The binder covers a mixed patch of a nuclease-like protein from Bosea sp. 124: one face of a helix, several neighboring strand residues, and a long loop near the end of the chain. Leucines, alanines and aromatic rings share this surface with serines and charged side chains.

Target sequence: MVERVVAHLPVLQENIALAPPFQIINGQSFSNAELSMRLAAISGPERDAVCVADNGDLWACGLAARATLSNLIQTTALNCDAVAGPRRHVEGSCRLPDKASLAARLVALGFARPAQPGHFEVELTEARRHRRGLWNGDWTVRAASPSFVAGQTLPSQASVP

The starting design, a 76-residue minibinder: MKLTKKDKEKIRKALGGSGDNIRILEIGFGDSYVKNGELQEKIPYIIEHDGKEYRVDSAYNPKTNTIKFLPDILER

A model of the two together, with the target as the first chain:
């Protein structure tokens, strides 16, 4: 009889240096040549999520969250702790060069929420009080319409007057 | 990124009519590409103006936080 693996214990790796270029997958996930990171302890909108703002307008909050993460890290080395997963996918926490938690920064900007009670409470309170990001609209998330996608080629430099 | 009053006014002026209201009814799946080393995000909208529906596509530049609309406004 051949023994088979039935479970895996988590393996924590600390002080992993991650460097750009990064591919930003959504507002909570990114990859480089070495691995694919999912930020732990937070949740946020999926890439194509659509939100309702306080004024009733729809907005592309999933893409805005992705853009927010991109702006924070696209030229930045990160220091991370991670738990290994299959196929070089890891879940972990990362620190920006100023030592601030990347996840905490996203919560403060209103593009992520704590996944666990007690985490990032100061950042969450600030984001809600200032109605930042998805808190403008009280985190009201809808799916993008599946009936159409962006299809136009970017035209000449002219814009609608 | 949310459409501003100025963004809506550009669309309103291009469409004409007497109404001053632009409602965003739907947002479709976006796409991303790199232009001149900068991330761009294409975002398609269905909007309502004067009881009619239109498709307007945008290009959003996260670095400059600016939106430009693609020139063709399509009636639905």
């Amino acid at each position: 009889m051949v023994e088979r693996v039935v479970a895996h214990l988590p393996v924590l790796q600390e002080n992993i240096a991650l460097a750009p270029p990064f591919q930003i997958i959504n507002g909570q996930s990114f990859s480089n040549a070495e691995l694919s990171m999912r930020l732990a302890a937070i949740s946020g909108p999926e890439r194509d999520a659509v939100c309702v703002a306080d004024n009733g307008d729809l907005w592309a909050c999933g893409l805005a969250a992705r853009a927010t993460l991109s702006n924070l890290i696209q030229t930045t080395a990160l220091n991370c702790d991670a738990v290994a997963g299959p196929r070089r996918h890891v879940e972990g926490s990362c620190r920006l060069p100023d030592k601030a938690s990347l996840a905490a920064r996203l919560v403060a900007l209103g593009f992520a929420r704590p996944a666990q009670p007690g985490h990032f409470e100061v950042e969450l309170t600030e984001a809600r009080r200032h109605r930042r990001g998805l808190w403008n609209g009280d985190w009201t998330v809808r799916a993008a319409s599946p009936s159409f996608v962006a299809g136009q080629t970017l035209p000449s430099q002219a814009s609608v007057p | 990124m949310k459409l501003t009053k100025k963004d809506k006014e550009k669309i309103r002026k291009a469409l004409g009519g007497s109404g001053d209201n632009i409602r965003i009814l739907e947002i479709g799946f976006g796409d991303s590409y790199v232009k001149n080393g900068e991330l761009q995000e294409k975002i398609p909208y269905i909007i309502e103006h004067d009881g009619k529906e239109y498709r307007v596509d945008s290009a959003y530049n996260p670095k400059t936080n600016t939106i430009k609309f693609l020139p063709d406004i399509l009636e639905r």

At the outset, the binder's first strand and the loop after it form backbone hydrogen bonds with target S145, F148 and A150, while its third strand reaches from that target loop to the helix carrying L63 and R66. All structures and binding effects described here are computed, and none is measured in a lab. In each step a script makes one mutation in the current lead, the best design so far.

We begin with E26F. In the binder's first strand, E26 hydrogen-bonds to target S145 and rests against F148. As a result of E26F, predicted affinity decreases, and the starting design stays. The variant has no reliable pose to inspect, but phenylalanine cannot make that side-chain hydrogen bond, which may be the cost.

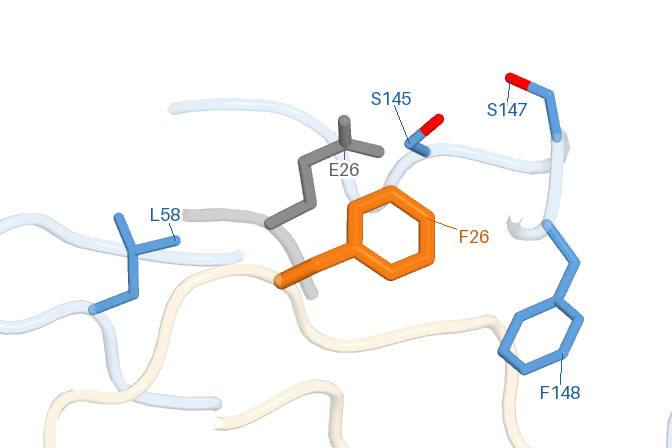
E26F near target L58, S145, S147 and F148, with the old side chain gray, the new one orange and the target's residues blue. Throughout, dashed lines are the polar contacts of just the one model drawn; the text counts only contacts that most of the models share.

Next is E41K, in the third strand, where the glutamate touches target L63 and forms a salt bridge with R66. Following E41K, the target is expected to be bound far worse than by the current lead. No dependable pose emerges. A likely reason is that the charge reversal turns attraction to R66 into repulsion.

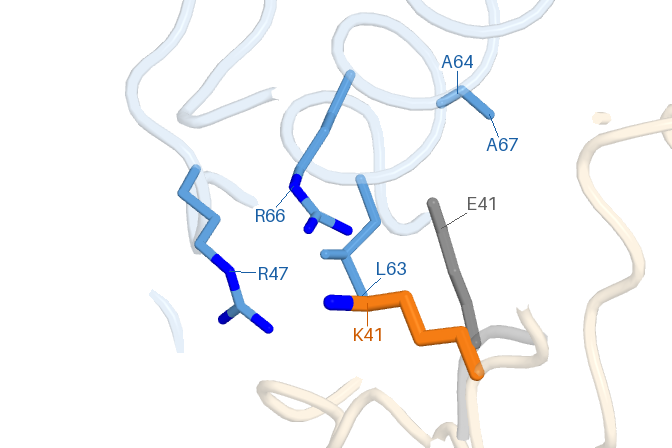
E41K laid onto the earlier design's pose, with target R47, L63, A64, R66 and A67.

V34Y changes a second-strand valine that has no steady contact with the target. The V34Y mutant should bind far more avidly than the current lead, and it takes over that role. The tyrosine only brushes target F22 and I24, while binder K42 eases off target A150. A larger side chain may help cover the edge of the site, but these light contacts do not explain so large a gain.

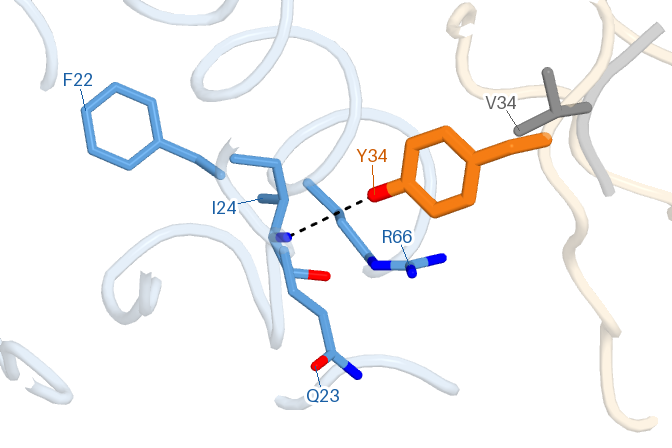
V34Y beside target F22, Q23, I24 and R66.

With Y34 carried forward, Y33P alters its neighbor, which has no lasting target contact. This variant should bind much less tightly than the current lead and is dropped. Proline makes no steady contact either. Elsewhere, binder M1 gains a backbone hydrogen bond with target A60, but binder K2 loses target A53 and N136, and binder F29 loses target P146. Proline lacks the backbone NH that strands use to pair, so it may distort the binder's sheet.

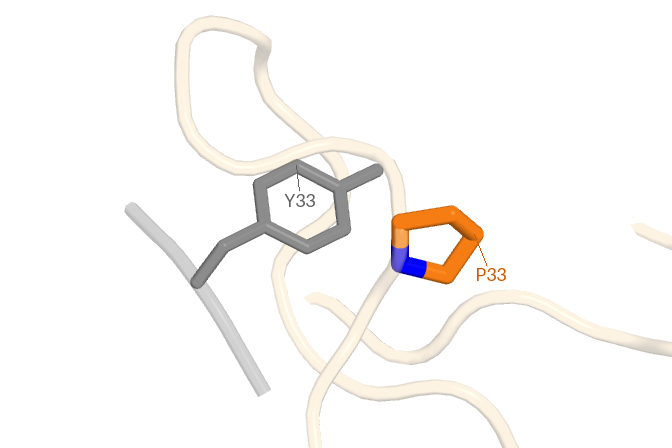
Y33P, with the old binder laid onto the new pose and no target residue close enough to draw.

A59M lengthens a fourth-strand alanine that has no regular partner on the target. Computed affinity falls as a result, so alanine stays. Methionine finds no partner either, and binder K42 regains its contact with target A150. The contacts leave this loss unexplained.

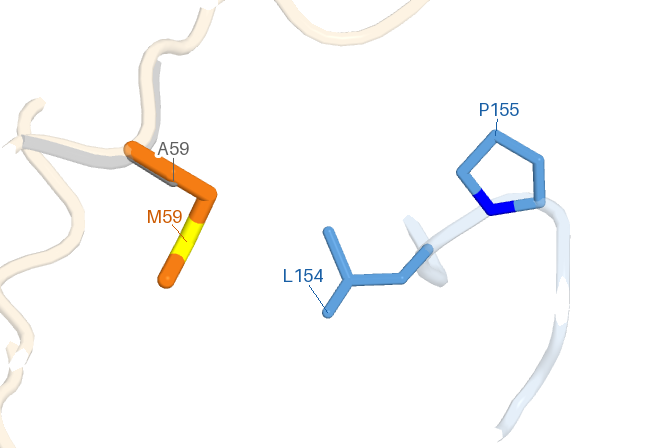
A59M with target L154 and P155.

E41R returns to binder E41, which in the current lead lies against target L63. After this mutation, the model expects the target to be bound far more weakly, and the lead is unchanged. The variant cannot be placed with confidence. Lysine and arginine now give the same result, suggesting that positive charge is unwelcome so near target R66.

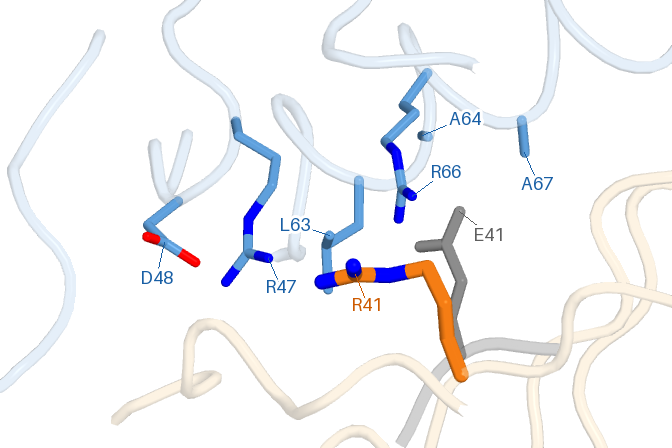
E41R laid onto the earlier design's pose, among target residues including R47, L63 and R66.

E26Q swaps an acid for its amide at the binder position that hydrogen-bonds to target S145 and touches F148. The mutant should bind much less avidly than the current lead and is set aside. Glutamine keeps the F148 contact but loses the hydrogen bond, and the binder shifts, picking up contacts with target L63 and L154 while shedding others with N136, P146 and A60. Since the two side chains are similar in size, the carboxylate itself probably matters.

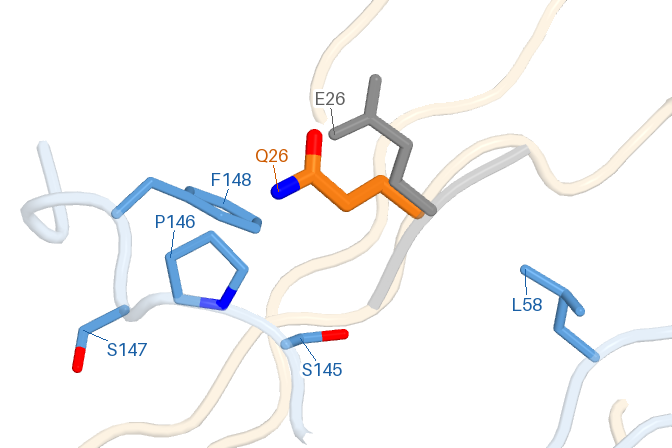
E26Q with target L58 and S145 through F148.

K42P replaces a third-strand lysine that only grazes target L63, A150 and G151. The K42P variant should bind less tightly than the current lead, so lysine remains. Proline reaches target L154, but the pose moves: despite new contacts for binder M1 and F29, binder K2 loses target A53 and N136, and binder I27 loses target A60. Proline's constraint on the strand may outweigh what it gains.

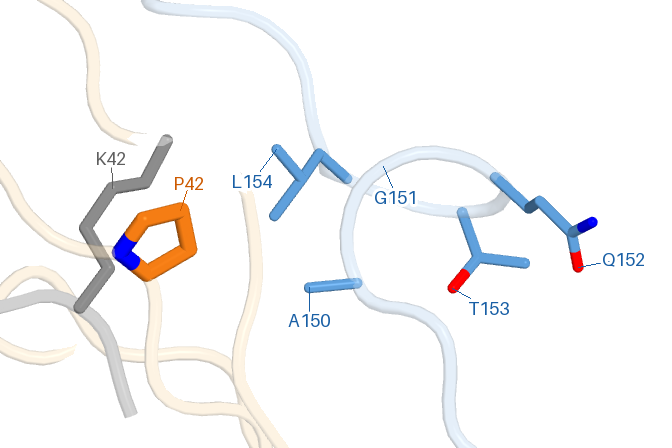
K42P alongside target A150 through L154.

E41L puts a leucine where the binder's glutamate meets target L63. As a result of E41L, predicted affinity increases, making V34Y/E41L the current lead. Leucine sits against the same L63, with no contacts changed elsewhere. It probably offers a better hydrophobic match, without the positive charge that lysine and arginine bring toward target R66.

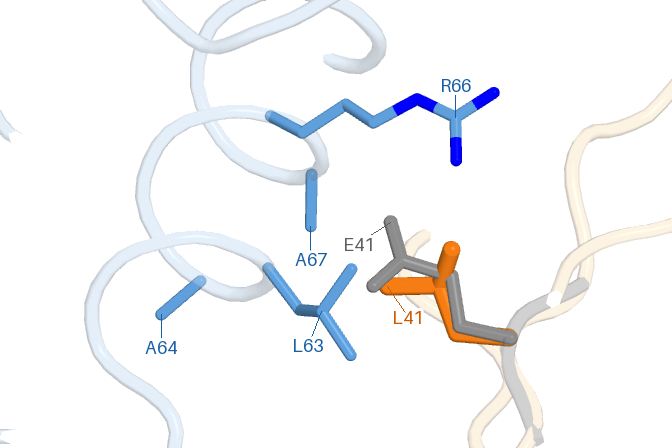
E41L with target L63, A64, R66 and A67.

K42Y changes the adjacent lysine, which in this lead rests on target A150. Following K42Y, the target should be bound better, and the mutation joins the other two in the current lead. Tyrosine lies against target L154. Proline reaches that leucine too, but an aromatic ring can plausibly cover it while leaving the strand's shape intact.

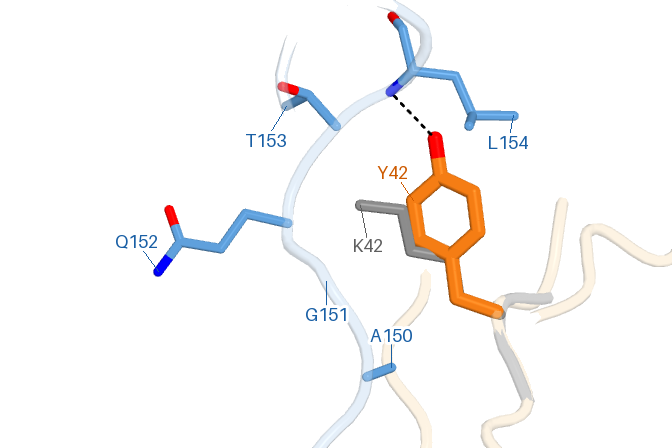
K42Y alongside target A150 through L154.

G28D adds a side chain to a binder loop glycine that lightly touches target A144, S145 and F148. The G28D mutant should bind far less avidly than the current lead and is discarded. Aspartate makes no stable contact, and the binder moves. Its E26 loses target S145 and F148, and its I27 loses the backbone hydrogen bond with S145. There may be no room for a side chain here.

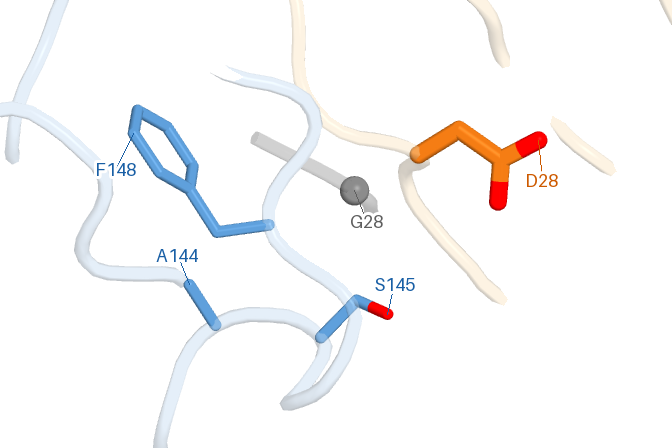
G28D with target A144, S145 and F148.

Y42R exchanges the binder tyrosine lying on target L154 for arginine. This variant should bind less tightly than the current lead, so tyrosine is kept. Arginine merely skims target L63 and A150, and binder I43 loses its packing against L63. Like lysine, it seems a poorer partner than a ring for this nonpolar spot.

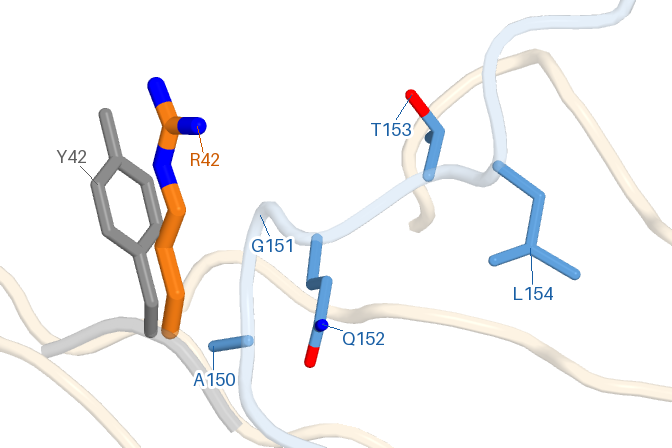
Y42R alongside target A150 through L154.

I24W enlarges the binder's I24, a first-strand residue nestled against target D57 and L58. Modelled affinity drops sharply as a result, and isoleucine stays. With no trustworthy pose, the reason is uncertain, but tryptophan may be too bulky for the space that isoleucine fills.

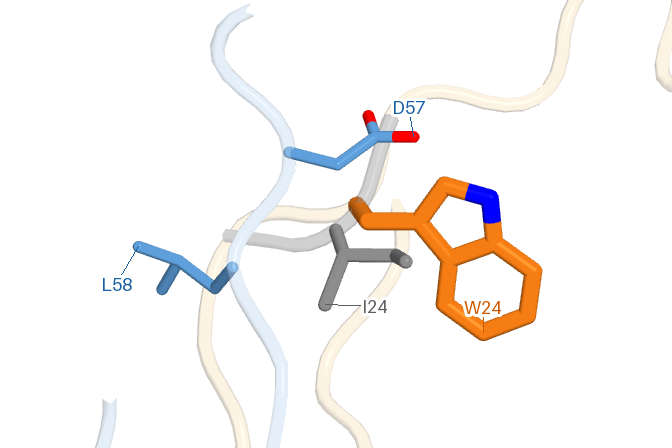
I24W laid onto the earlier design's pose, with target D57 and L58.

G30L alters a binder loop glycine whose backbone hydrogen-bonds to target R47. With leucine there, the target is predicted to be bound far worse than by the current lead, which stands. Leucine does contact target A60 and L63, and binder E26 gains a hydrogen bond to target S147. However, E26 loses target F148, and binder F29 loses target D48 and A144. The new packing appears to come at the expense of its neighbors' fit.

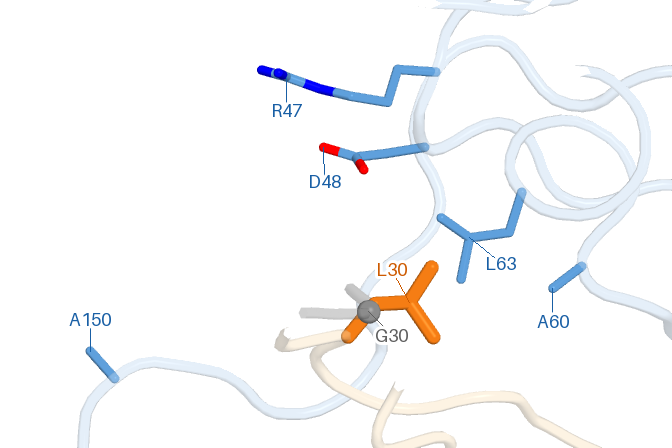
G30L with target R47, D48, A60, L63 and A150.

Y45H replaces a third-strand tyrosine that has only glancing contact with target F148. The mutant should bind far less avidly than the current lead and is not kept. Histidine touches F148 just as lightly, yet binder K2 loses target N136, and binder Y34 loses two contacts it makes in this lead: packing against target Q23 and a hydrogen bond to the backbone of target I24. Y45 may support the binder's own structure and so position other residues.

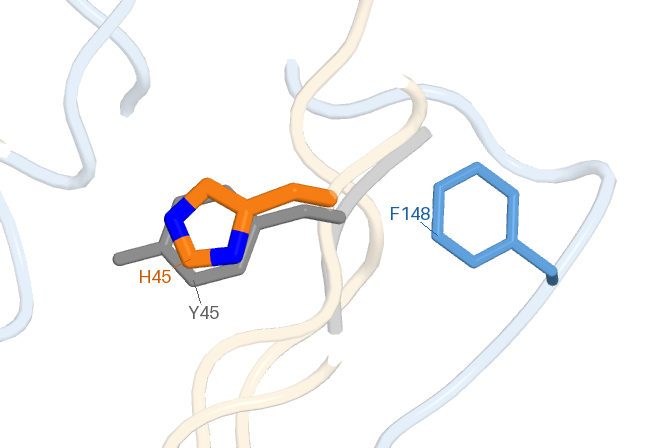
Y45H with target F148.

D57Y concerns the binder's own D57, a fourth-strand residue at the fringe of target A150 and G151. The D57Y variant should bind less tightly than the current lead, so aspartate remains. Tyrosine settles on no target residue. Binder E26 loses target F148, and binder F29 loses its backbone hydrogen bonds with F148 and A150, suggesting that the ring disturbs how the target loop lies.

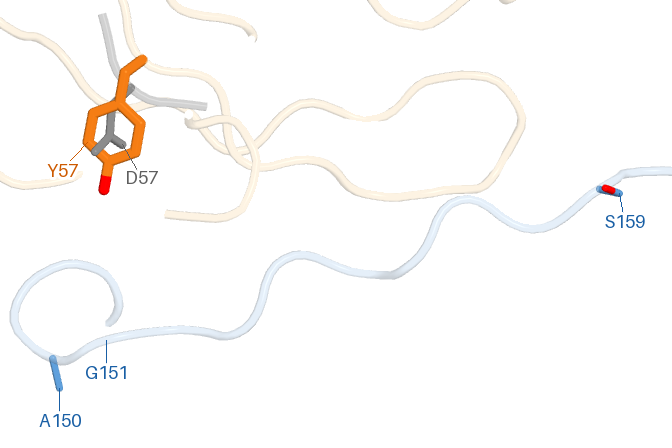
D57Y with target A150, G151 and S159.

K2F changes a lysine near the binder's N-terminus that lies against target A53, W59 and N136. As a result of K2F, computed affinity decreases, and lysine is retained. Phenylalanine keeps those same partners, but binder I24 loses target L58 and binder L70 loses target L154. A rigid ring may seat the binder less comfortably than a flexible chain, though the local contacts show no clear cause.

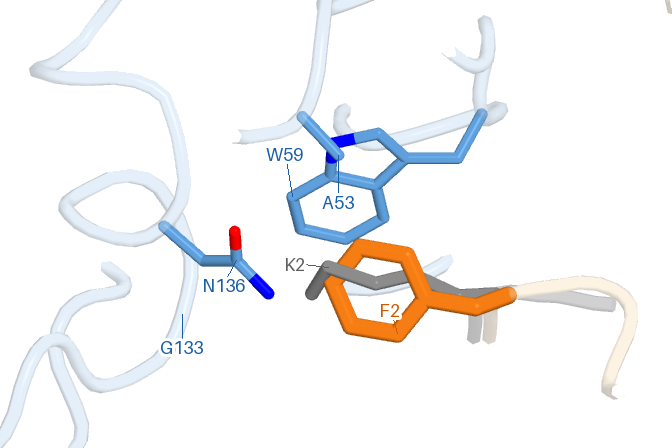
K2F with target A53, W59, G133 and N136.

G28Q places a neutral side chain on the binder glycine that brushes target A144, S145 and F148. Following G28Q, the target should be bound far worse than by the current lead, so glycine stays. Glutamine hardly engages target S145 and P146, and the pose changes. Binder F29 and Y42 find new contacts, but binder K2 loses target A53 and N136, and binder E26 loses its hydrogen bond to S145. Charged and neutral replacements both displace the binder, which points to glycine's small size or backbone freedom.

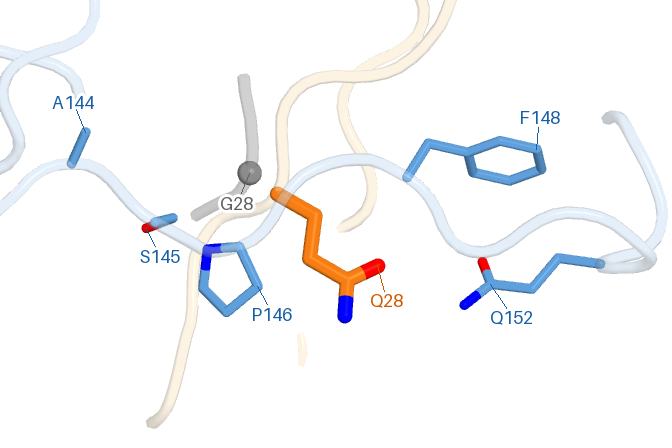
G28Q with target A144, S145, P146, F148 and Q152.

The best design overall is V34Y/E41L/K42Y. It has a confidently modelled interface and is predicted to bind far better than the starting design.

Its sequence: MKLTKKDKEKIRKALGGSGDNIRILEIGFGDSYYKNGELQLYIPYIIEHDGKEYRVDSAYNPKTNTIKFLPDILER

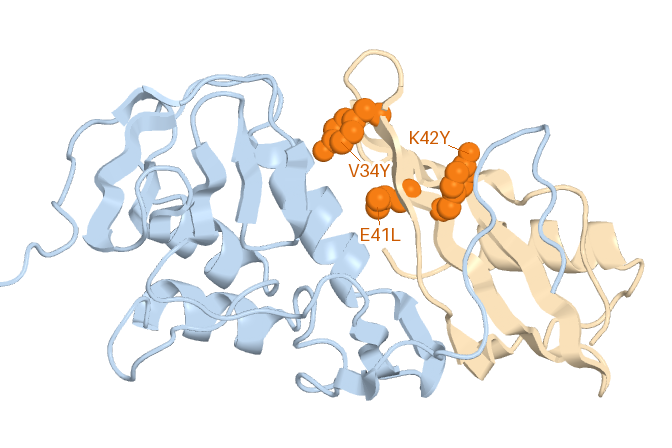
The whole final complex, with the target pale blue, the binder pale orange and the side chains of V34Y/E41L/K42Y as orange spheres.

For this target, the predictions favor a binder that fits closely along the loop from A144 to A150. Binder I27 and F29 supply backbone hydrogen bonds and hydrophobic packing there, supported by P44, I46 and R55, while binder I43 covers target A60 and L63. These positions are untested, so their roles rest on modelled contacts alone. Among the tested binder positions, the predictions prefer glutamate at 26 for target S145, glycine at 28 and 30, isoleucine over tryptophan at 24, and lysine over phenylalanine at 2.

The predicted gains lie around that center: tyrosine at binder position 34 beside target Q23 and I24, leucine at 41 against target L63, and tyrosine at 42 against target L154. The predictions disfavor positive charge at 41, arginine in place of the ring at 42, and proline at strand positions 33 and 42. They also favor keeping binder Y45, D57 and A59, a reminder that a residue with little target contact is not necessarily free to change.